Nanobody substitutions at a loop site on a mite MSS4-like protein

A proline, set between an isoleucine and a glycine in a surface loop, was the landmark of this site on the guanine nucleotide exchange factor MSS4-like protein from Sarcoptes scabiei. All structures and binding outcomes here were computed, with no affinity measurements behind them.

Target sequence: MAEPEEICEDPPLKFEVNDAGKNAINVYCKIPGCKSLVFLADCALLEQYERVLPIDKTETLVKRFWRIDNMYQFENVSFTQEADTKDGKIKYLACCDCEYGPIGFQDLDTKICYVACDRVCYADCSSR

Starting nanobody: EVQLVESGGGLVQAGGSLRLSCVASGISIENGVLAWYRQPPGNERDWVATIILEKTLYADSVKGRFTVSRDNAKNTLYLQMNSLEPEDTATYYCWDLNNRIWGQGTLVTVSS

The two are predicted to dock like this:
């Protein structure tokens, strides 16, 4: 079976899940030079989950998320004010240190947090 | 179409200064995440500096010597480089995180 392949886009977004279906390595902020730790290895389940995020004032469909059931598992995340969306009330997530966001959202009915797999980093994103 | 165009490179003696410009079109830099990278001859591309909102981040090798800034009215990112050293010789690139776009690069050569 093919391993996840290095993407021509820079930097490559490679991630792996461990035997429990959770992130195999630490997850960091995507901003070059920030180095903020979002959550440690073995914290979040990989889910296929379609949600539109307001990225750069454009509605963007995101299809893969890290699911975190307990917000206290985050190392460095901030929560925005409530937003009312077609899929329910949420708070958006951002990097606590550099304020880059949205990187995900919290569903206010379930309190489950979802971090977009493509808006975080699995290695030093300063390398390009 | 989004485009980044660098300028301001050239030949300078060690200890000198240069200011690089990166003019953006097709996007506004005001809310963007922009970075400077450099590629020394025969080497990999290294991160230099990042600007996001009002925050700036620098590689250890350039802290105190380089300053990144932006002029929203001109839609231009700047890199002010002071106290240049021969090790700063490289092609300097502007990078936009959101669109994943590189500029074409501008060559800086620092002579001894």
């Amino acid at each position: 079976m093919a391993e996840p392949e290095e993407i021509c886009e820079d930097p490559p977004l490679k991630f792996e899940v461990n035997d429990a279906g959770k992130n195999a390595i630490n997850v960091y902020c995507k901003i070059p030079g920030c180095k903020s730790l979002v959550f440690l290895a073995d914290c979040a389940l990989l889910e296929q989950y379609e949600r539109v995020l307001p990225i750069d004032k454009t509605e963007t469909l995101v299809k893969r998320f890290w699911r975190i059931d307990n917000m206290y598992q985050f190392e460095n995340v901030s929560f925005t004010q409530e937003a009312d969306t077609k899929d329910g009330k949420i708070k958006y997530l951002a990097c606590c240190d550099c304020e880059y966001g949205p990187i995900g959202f919290q569903d206010l009915d379930t309190k489950i947090c979802y971090v977009a797999c493509d808006r975080v980093c699995y290695a030093d994103c300063s390398s390009r | 179409e989004v485009q980044l165009v660098e300028s301001g490179g050239g030949l300078v003696q060690a200890g000198g200064s240069l200011r690089l410009s990166c003019v953006a079109s097709g996007i506004s830099i005001e809310n963007g995440v922009l970075a400077w990278y450099r590629q020394p001859p025969g080497n990999e591309r290294d991160w230099v500096a990042t600007i996001i909102l009002e925050k700036t981040l620098y590689a250890d090798s350039v802290k105190g010597r380089f300053t990144v800034s932006r002029d929203n009215a001109k839609n231009t990112l700047y890199l002010q480089m002071n106290s240049l050293e021969p090790e700063d010789t490289a092609t300097y690139y502007c990078w936009d995180l959101n669109n994943r776009i590189w500029g074409q690069g501008t060559l800086v050569t620092v002579s001894s």

Numbering is sequential along each chain, not by an antibody scheme. In the starting model, the nanobody's three CDRs and framework Trp47 met the target loop from Lys30 to Cys34, which holds that proline, Pro32. CDR2 also reached the target's Asp97 to Tyr100 loop, while framework Tyr37 and Trp102, along with CDR3 Trp95, lay against the target's C-terminal tail. Each mutant was made from the running best and compared with it.

1. T50Y replaced CDR2 Thr50, which hydrogen bonded to the backbone of target Pro32. The mutant scored far below the starting design and could not be placed on the target with confidence. Tyrosine probably could not fit, or put its hydroxyl, where the short threonine had.

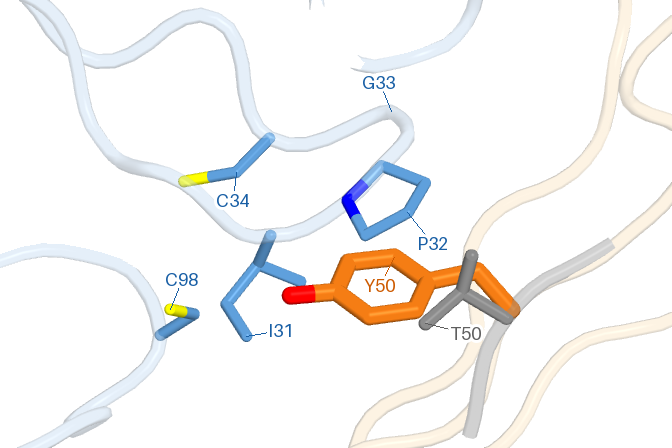
T50Y on the earlier pose, with the old side chain gray, the new one orange, and target Ile31, Pro32, Gly33, Cys34 and Cys98 blue. Dashes in these pictures mark polar contacts in a single prediction; a bond that most other predictions lack is treated as absent in the text.

2. V33I/E54D/L97F touched all three CDRs. Binder Val33 had rested on target Ile31 and binder Leu97 on target Lys30, while Glu54 had no lasting contact. Predicted affinity rose, and this became the running best. Ile33 now met target Ile31 and Tyr100, Phe97 spread across target Lys30, Ile31, Pro32 and Tyr100, and Asp54 stayed unengaged. Fuller hydrophobic packing plausibly outweighed some lost contact between binder Tyr37 and Trp95 and the target's tail, though this mutant alone could not apportion the credit.

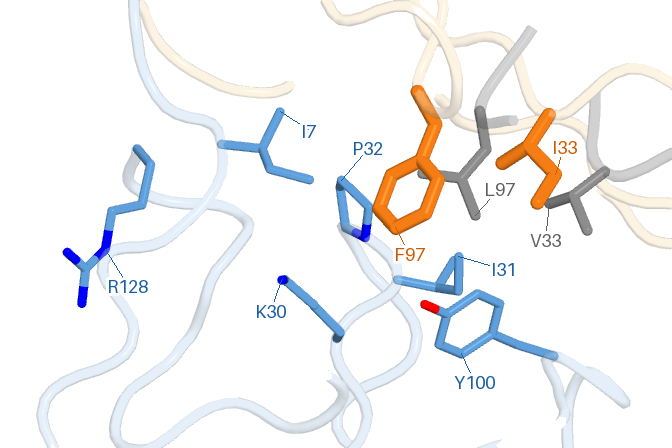
L97F and V33I with target Ile7, Lys30, Ile31, Pro32, Tyr100 and Arg128.

3. K55N shortened a CDR2 lysine that lay against target Cys98. It was predicted to be strongly deleterious, and no reliable binding mode emerged. With acidic Asp97 and Glu99 flanking that cysteine, both the lysine's reach and its charge may have mattered.

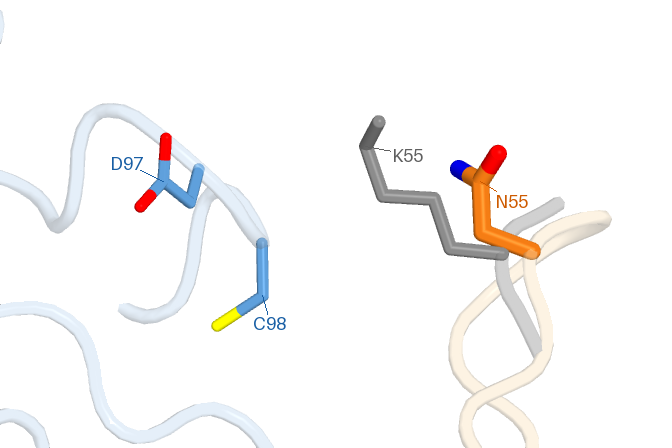
K55N on the earlier pose, beside target Asp97 and Cys98.

4. L53N changed a CDR2 leucine that only grazed target Glu99. The substitution was predicted to improve binding and was carried forward. Asn53 hydrogen bonded to the backbone of target Cys98, and binder Tyr37 regained its packing on target Arg128. Exposed backbone apparently offered more to an amide than to a hydrocarbon side chain.

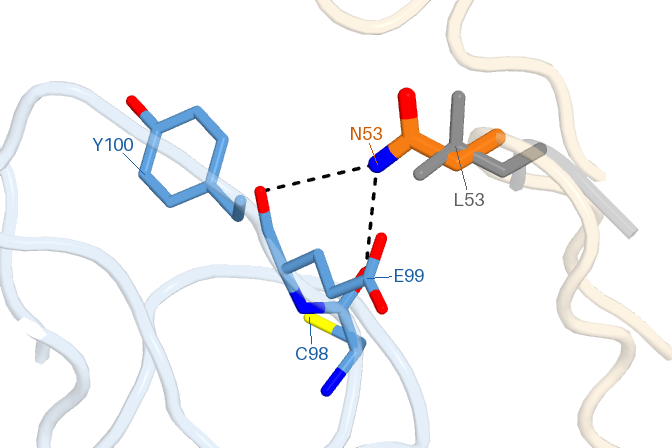
L53N with target Cys98, Glu99 and Tyr100.

5. K55Y put an aromatic ring in place of the binder lysine resting on target Cys98. Predicted affinity fell steeply, leaving no trustworthy model of the complex. Bulk was seemingly no substitute for a flexible, positive side chain beside this acidic loop.

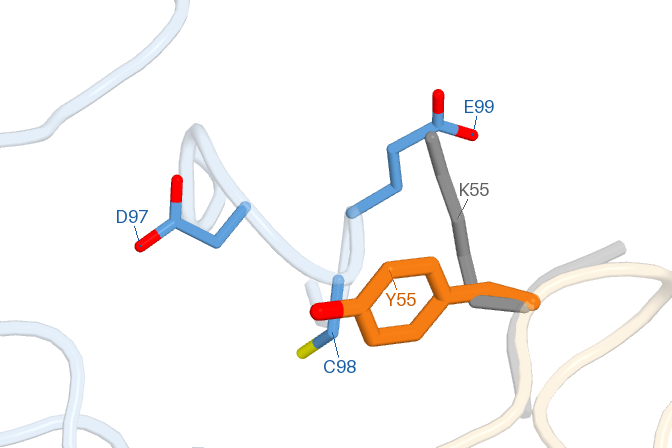
K55Y on the earlier pose, near target Asp97, Cys98 and Glu99.

6. L57N/W95R/F97S altered binder Leu57, which covered target Gly33 and Cys34; Trp95, which touched target Pro32; and Phe97, which spanned target Lys30 to Pro32 and Tyr100. The mutant scored far below the running best, and its placement was uncertain. Removing so much nonpolar surface was a likely cause, but no single substitution could be blamed from this result.

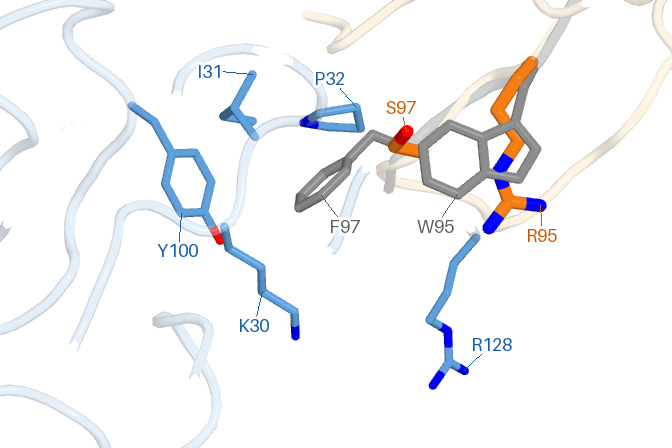
F97S and W95R on the earlier pose, with target Lys30, Ile31, Pro32, Tyr100 and Arg128.

7. F97I exchanged the CDR3 ring lying over target Lys30, Ile31, Pro32 and Tyr100 for a branched side chain. It was predicted to impair binding. Ile97 reached only Lys30 and Ile31, and binder Tyr37 traded its hold on target Ser126 for contact with Pro32. Isoleucine was presumably too small to bridge the two target loops.

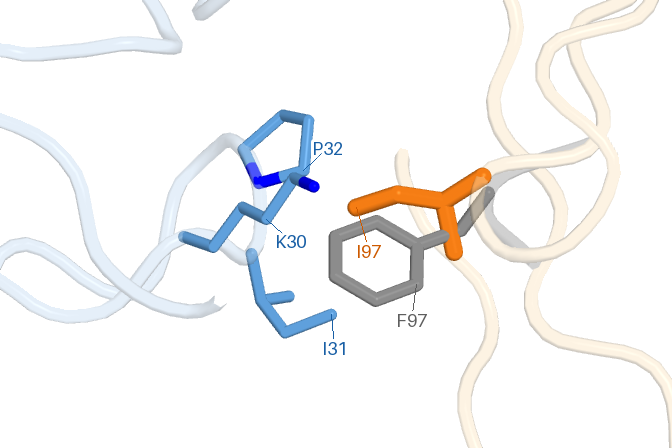
F97I with target Lys30, Ile31 and Pro32, the old binder overlaid on the new pose.

8. L57N, this time alone, replaced the CDR2 leucine on target Gly33 and Cys34. Predicted affinity fell sharply, and no dependable pose was found. Asparagine is close to leucine in size, which suggested that nonpolar character mattered here. This substitution could by itself have accounted for the outcome of mutant 6.

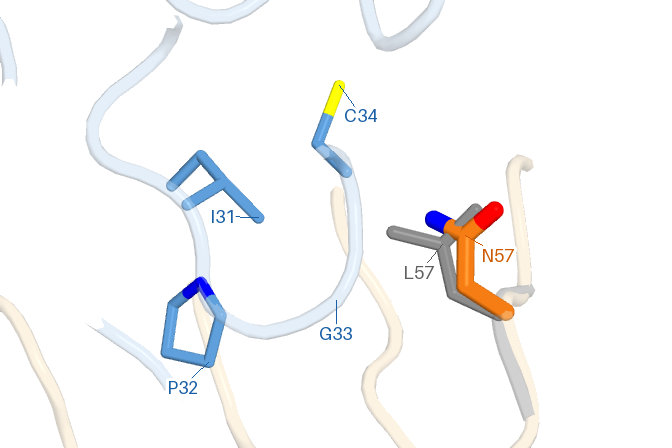
L57N on the earlier pose, beside target Ile31 to Cys34.

9. T50F removed the binder hydroxyl next to the backbone of target Pro32 and added a ring. It was predicted to be highly deleterious, with no convincing arrangement of the complex. As with tyrosine, crowding and a lost hydrogen bond were the likely reasons.

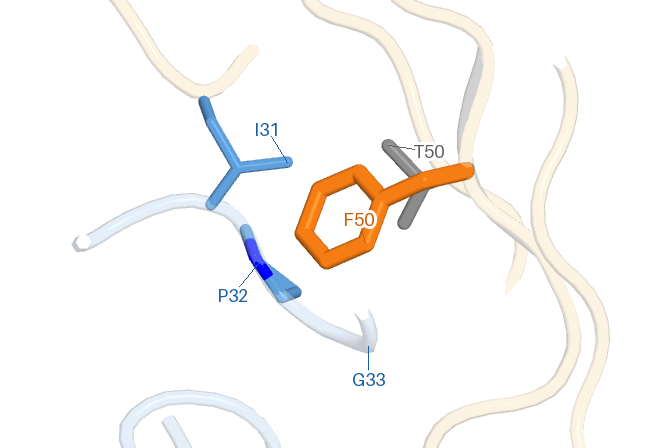
T50F on the earlier pose, against target Ile31, Pro32 and Gly33.

10. T50R swapped the same threonine, the hydrogen bond partner of target Pro32, for a long, charged residue. The mutant scored far below the running best, and its contacts could not be read reliably. Arginine can donate hydrogen bonds, but it was probably too long to do so at such close range.

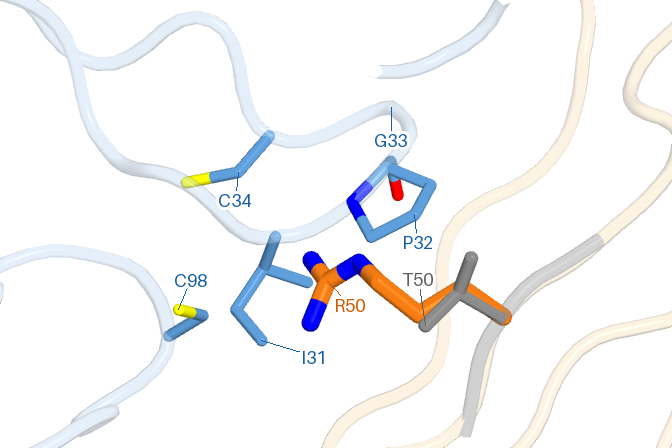
T50R on the earlier pose, with target Ile31 to Cys34 and Cys98.

11. L57Y enlarged the binder residue covering target Gly33 and Cys34. Predicted affinity fell. Tyr57 kept those contacts and added target Cys98, but the nanobody shifted, and its Tyr37 came away from target Ser126 and Arg128. The ring seemed to be accommodated at the expense of the grip on the tail.

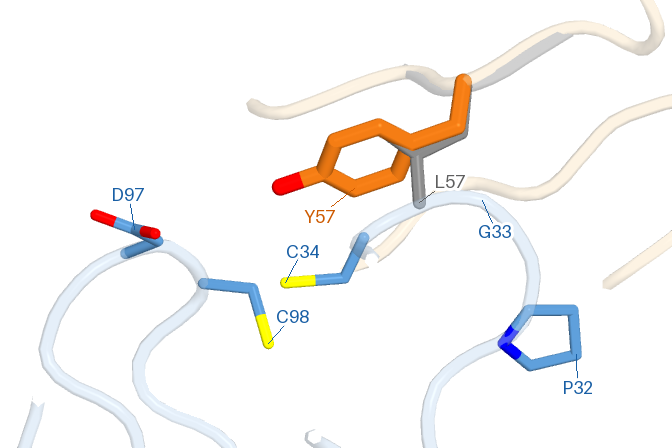
L57Y with target Pro32 to Cys34, Asp97 and Cys98, the old binder overlaid on the new pose.

12. F97L restored the binder's original leucine where phenylalanine touched target Lys30, Ile31, Pro32 and Tyr100. The reversion was predicted to be deleterious. Leu97 merely brushed Lys30, Ile31 and Pro32. Because it isolated one substitution from mutant 2, this result supported a contribution from the broad ring, while leaving the roles of V33I and E54D open.

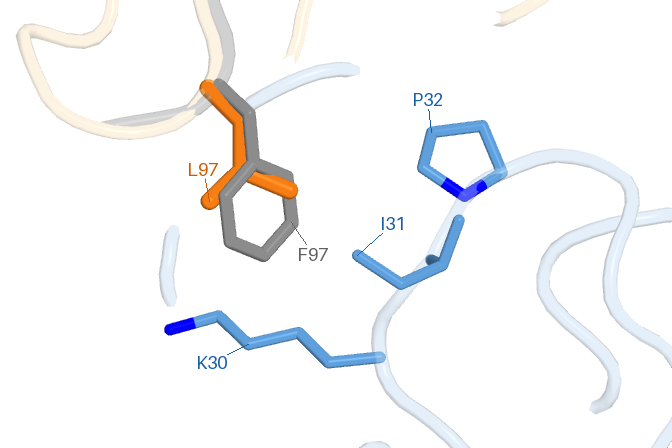
F97L with target Lys30, Ile31 and Pro32, the old binder overlaid on the new pose.

13. N98R replaced a CDR3 asparagine that hydrogen bonded to target Asp56. It was predicted to be roughly neutral, so Asn98 stayed. Arg98 formed a salt bridge with Asp56, binder Lys55 formed one with target Glu99, and binder Tyr37 and Trp95 picked up target Ile7. However, Tyr37 lost its hydrogen bond and packing with target Ser126, which may have offset the gains.

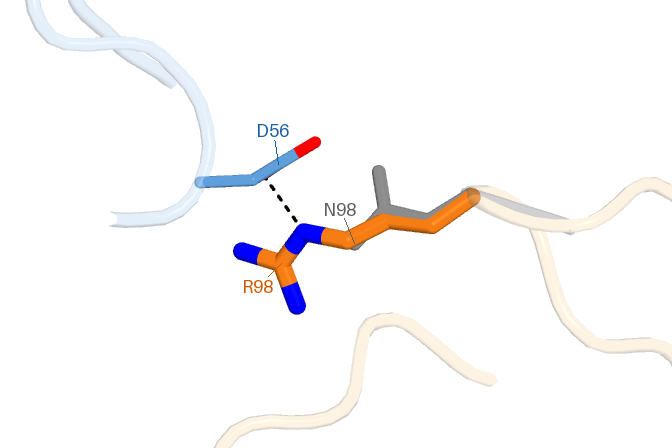
N98R with target Asp56, the old binder overlaid on the new pose.

14. T50D placed a carboxylate where the binder's threonine bonded to the backbone of target Pro32. It was predicted to impair binding severely, and no clear pose resulted. Aspartate is small, so bulk alone could hardly explain this position. A carboxylate cannot donate a hydrogen bond to proline's carbonyl, and burying its charge was probably costly too.

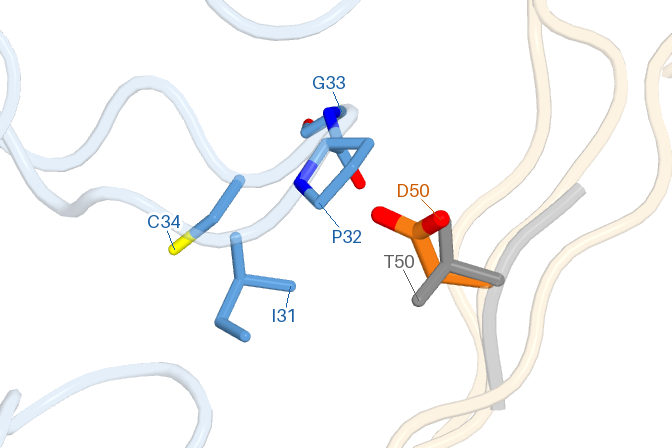
T50D on the earlier pose, next to target Ile31 to Cys34.

15. K55E/L57I/F97N changed binder Lys55 on target Cys98, Leu57 on target Gly33 and Cys34, and Phe97 on target Lys30 to Pro32 and Tyr100. The mutant scored far below the running best and gave no credible complex. Reversing a charge beside an acidic loop and removing the ring were both plausible causes. The milder L57I could not be judged in that company.

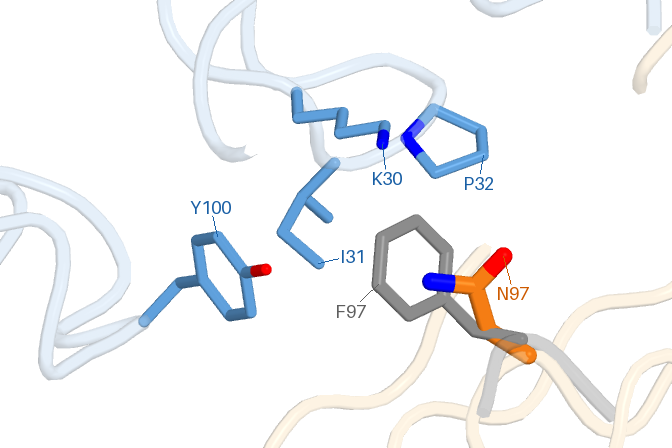
F97N on the earlier pose, with target Lys30, Ile31, Pro32 and Tyr100.

16. R100D reversed the charge of CDR3 Arg100, which had no persistent target contact in the running best. It was predicted to be beneficial and was kept. Asp100 had no steady partner either, although binder Trp95 regained contact with target Arg128. Direct contacts did not explain the gain. Since the arginine had sat near target Lys30 in the starting model, relief of charge repulsion was one possibility.

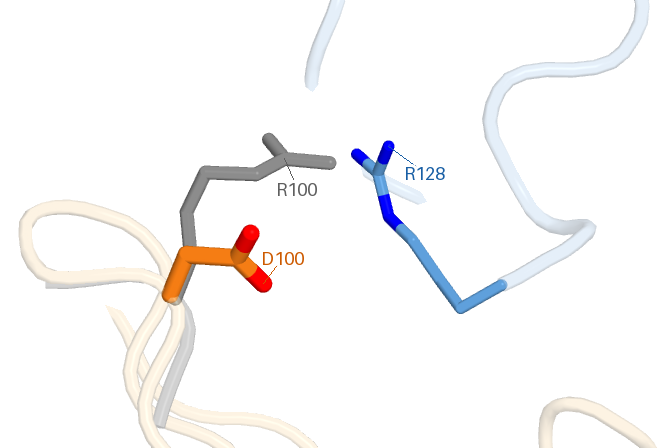
R100D, shown with target Arg128.

17. I52L/L57R/W95F altered binder Ile52, which touched target Ile31, Cys98 and Tyr100; Leu57, on target Gly33 and Cys34; and Trp95, on target Pro32 and Arg128. Predicted affinity fell a long way, and the binding mode was unresolved. A charge at position 57 may have been poorly tolerated, but reshaping Ile52 or shrinking Trp95 could also have contributed.

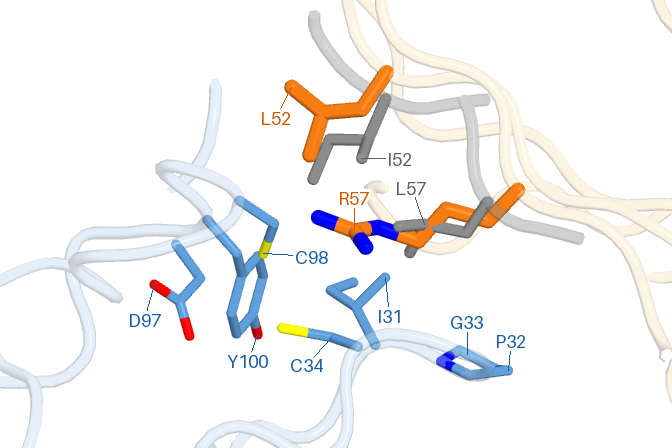
L57R and I52L on the earlier pose, with target Ile31 to Cys34, Asp97, Cys98 and Tyr100.

The best design overall was mutant 16, carrying V33I/L53N/E54D/L97F/R100D. It scored far above the starting nanobody, and its interface was predicted with confidence.

Final sequence: EVQLVESGGGLVQAGGSLRLSCVASGISIENGILAWYRQPPGNERDWVATIINDKTLYADSVKGRFTVSRDNAKNTLYLQMNSLEPEDTATYYCWDFNNDIWGQGTLVTVSS

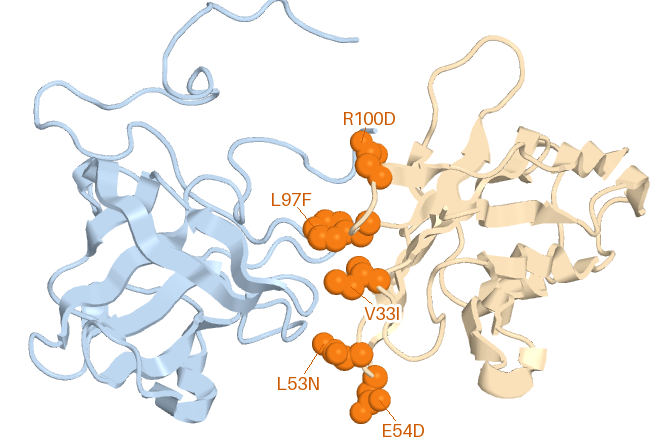
The final complex, with the target pale blue, the binder pale orange, and side chains that differ from the start as orange spheres.

Taken together, the predictions favored a closely fitted, mostly nonpolar surface around target Ile31, Pro32 and Gly33. On the binder, that meant phenylalanine at 97, broad enough to reach target Tyr100 as well, and leucine at 57 over target Gly33 and Cys34. Binder Ile33, Trp47, Ile52 and Trp95 completed this surface, and Tyr37 and Trp102 held the target's tail, though none of these was tested alone.

Among polar positions, the predictions favored short side chains that bonded to target backbone: Thr50 to Pro32, and Asn53 to Cys98. They also preferred lysine at binder position 55, beside the acidic loop, and aspartate over arginine at binder position 100, while a salt bridge from position 98 brought no net gain. They argued against bulky or charged residues at 50, giving up the lysine at 55, polar or larger residues at 57, and smaller side chains at 97.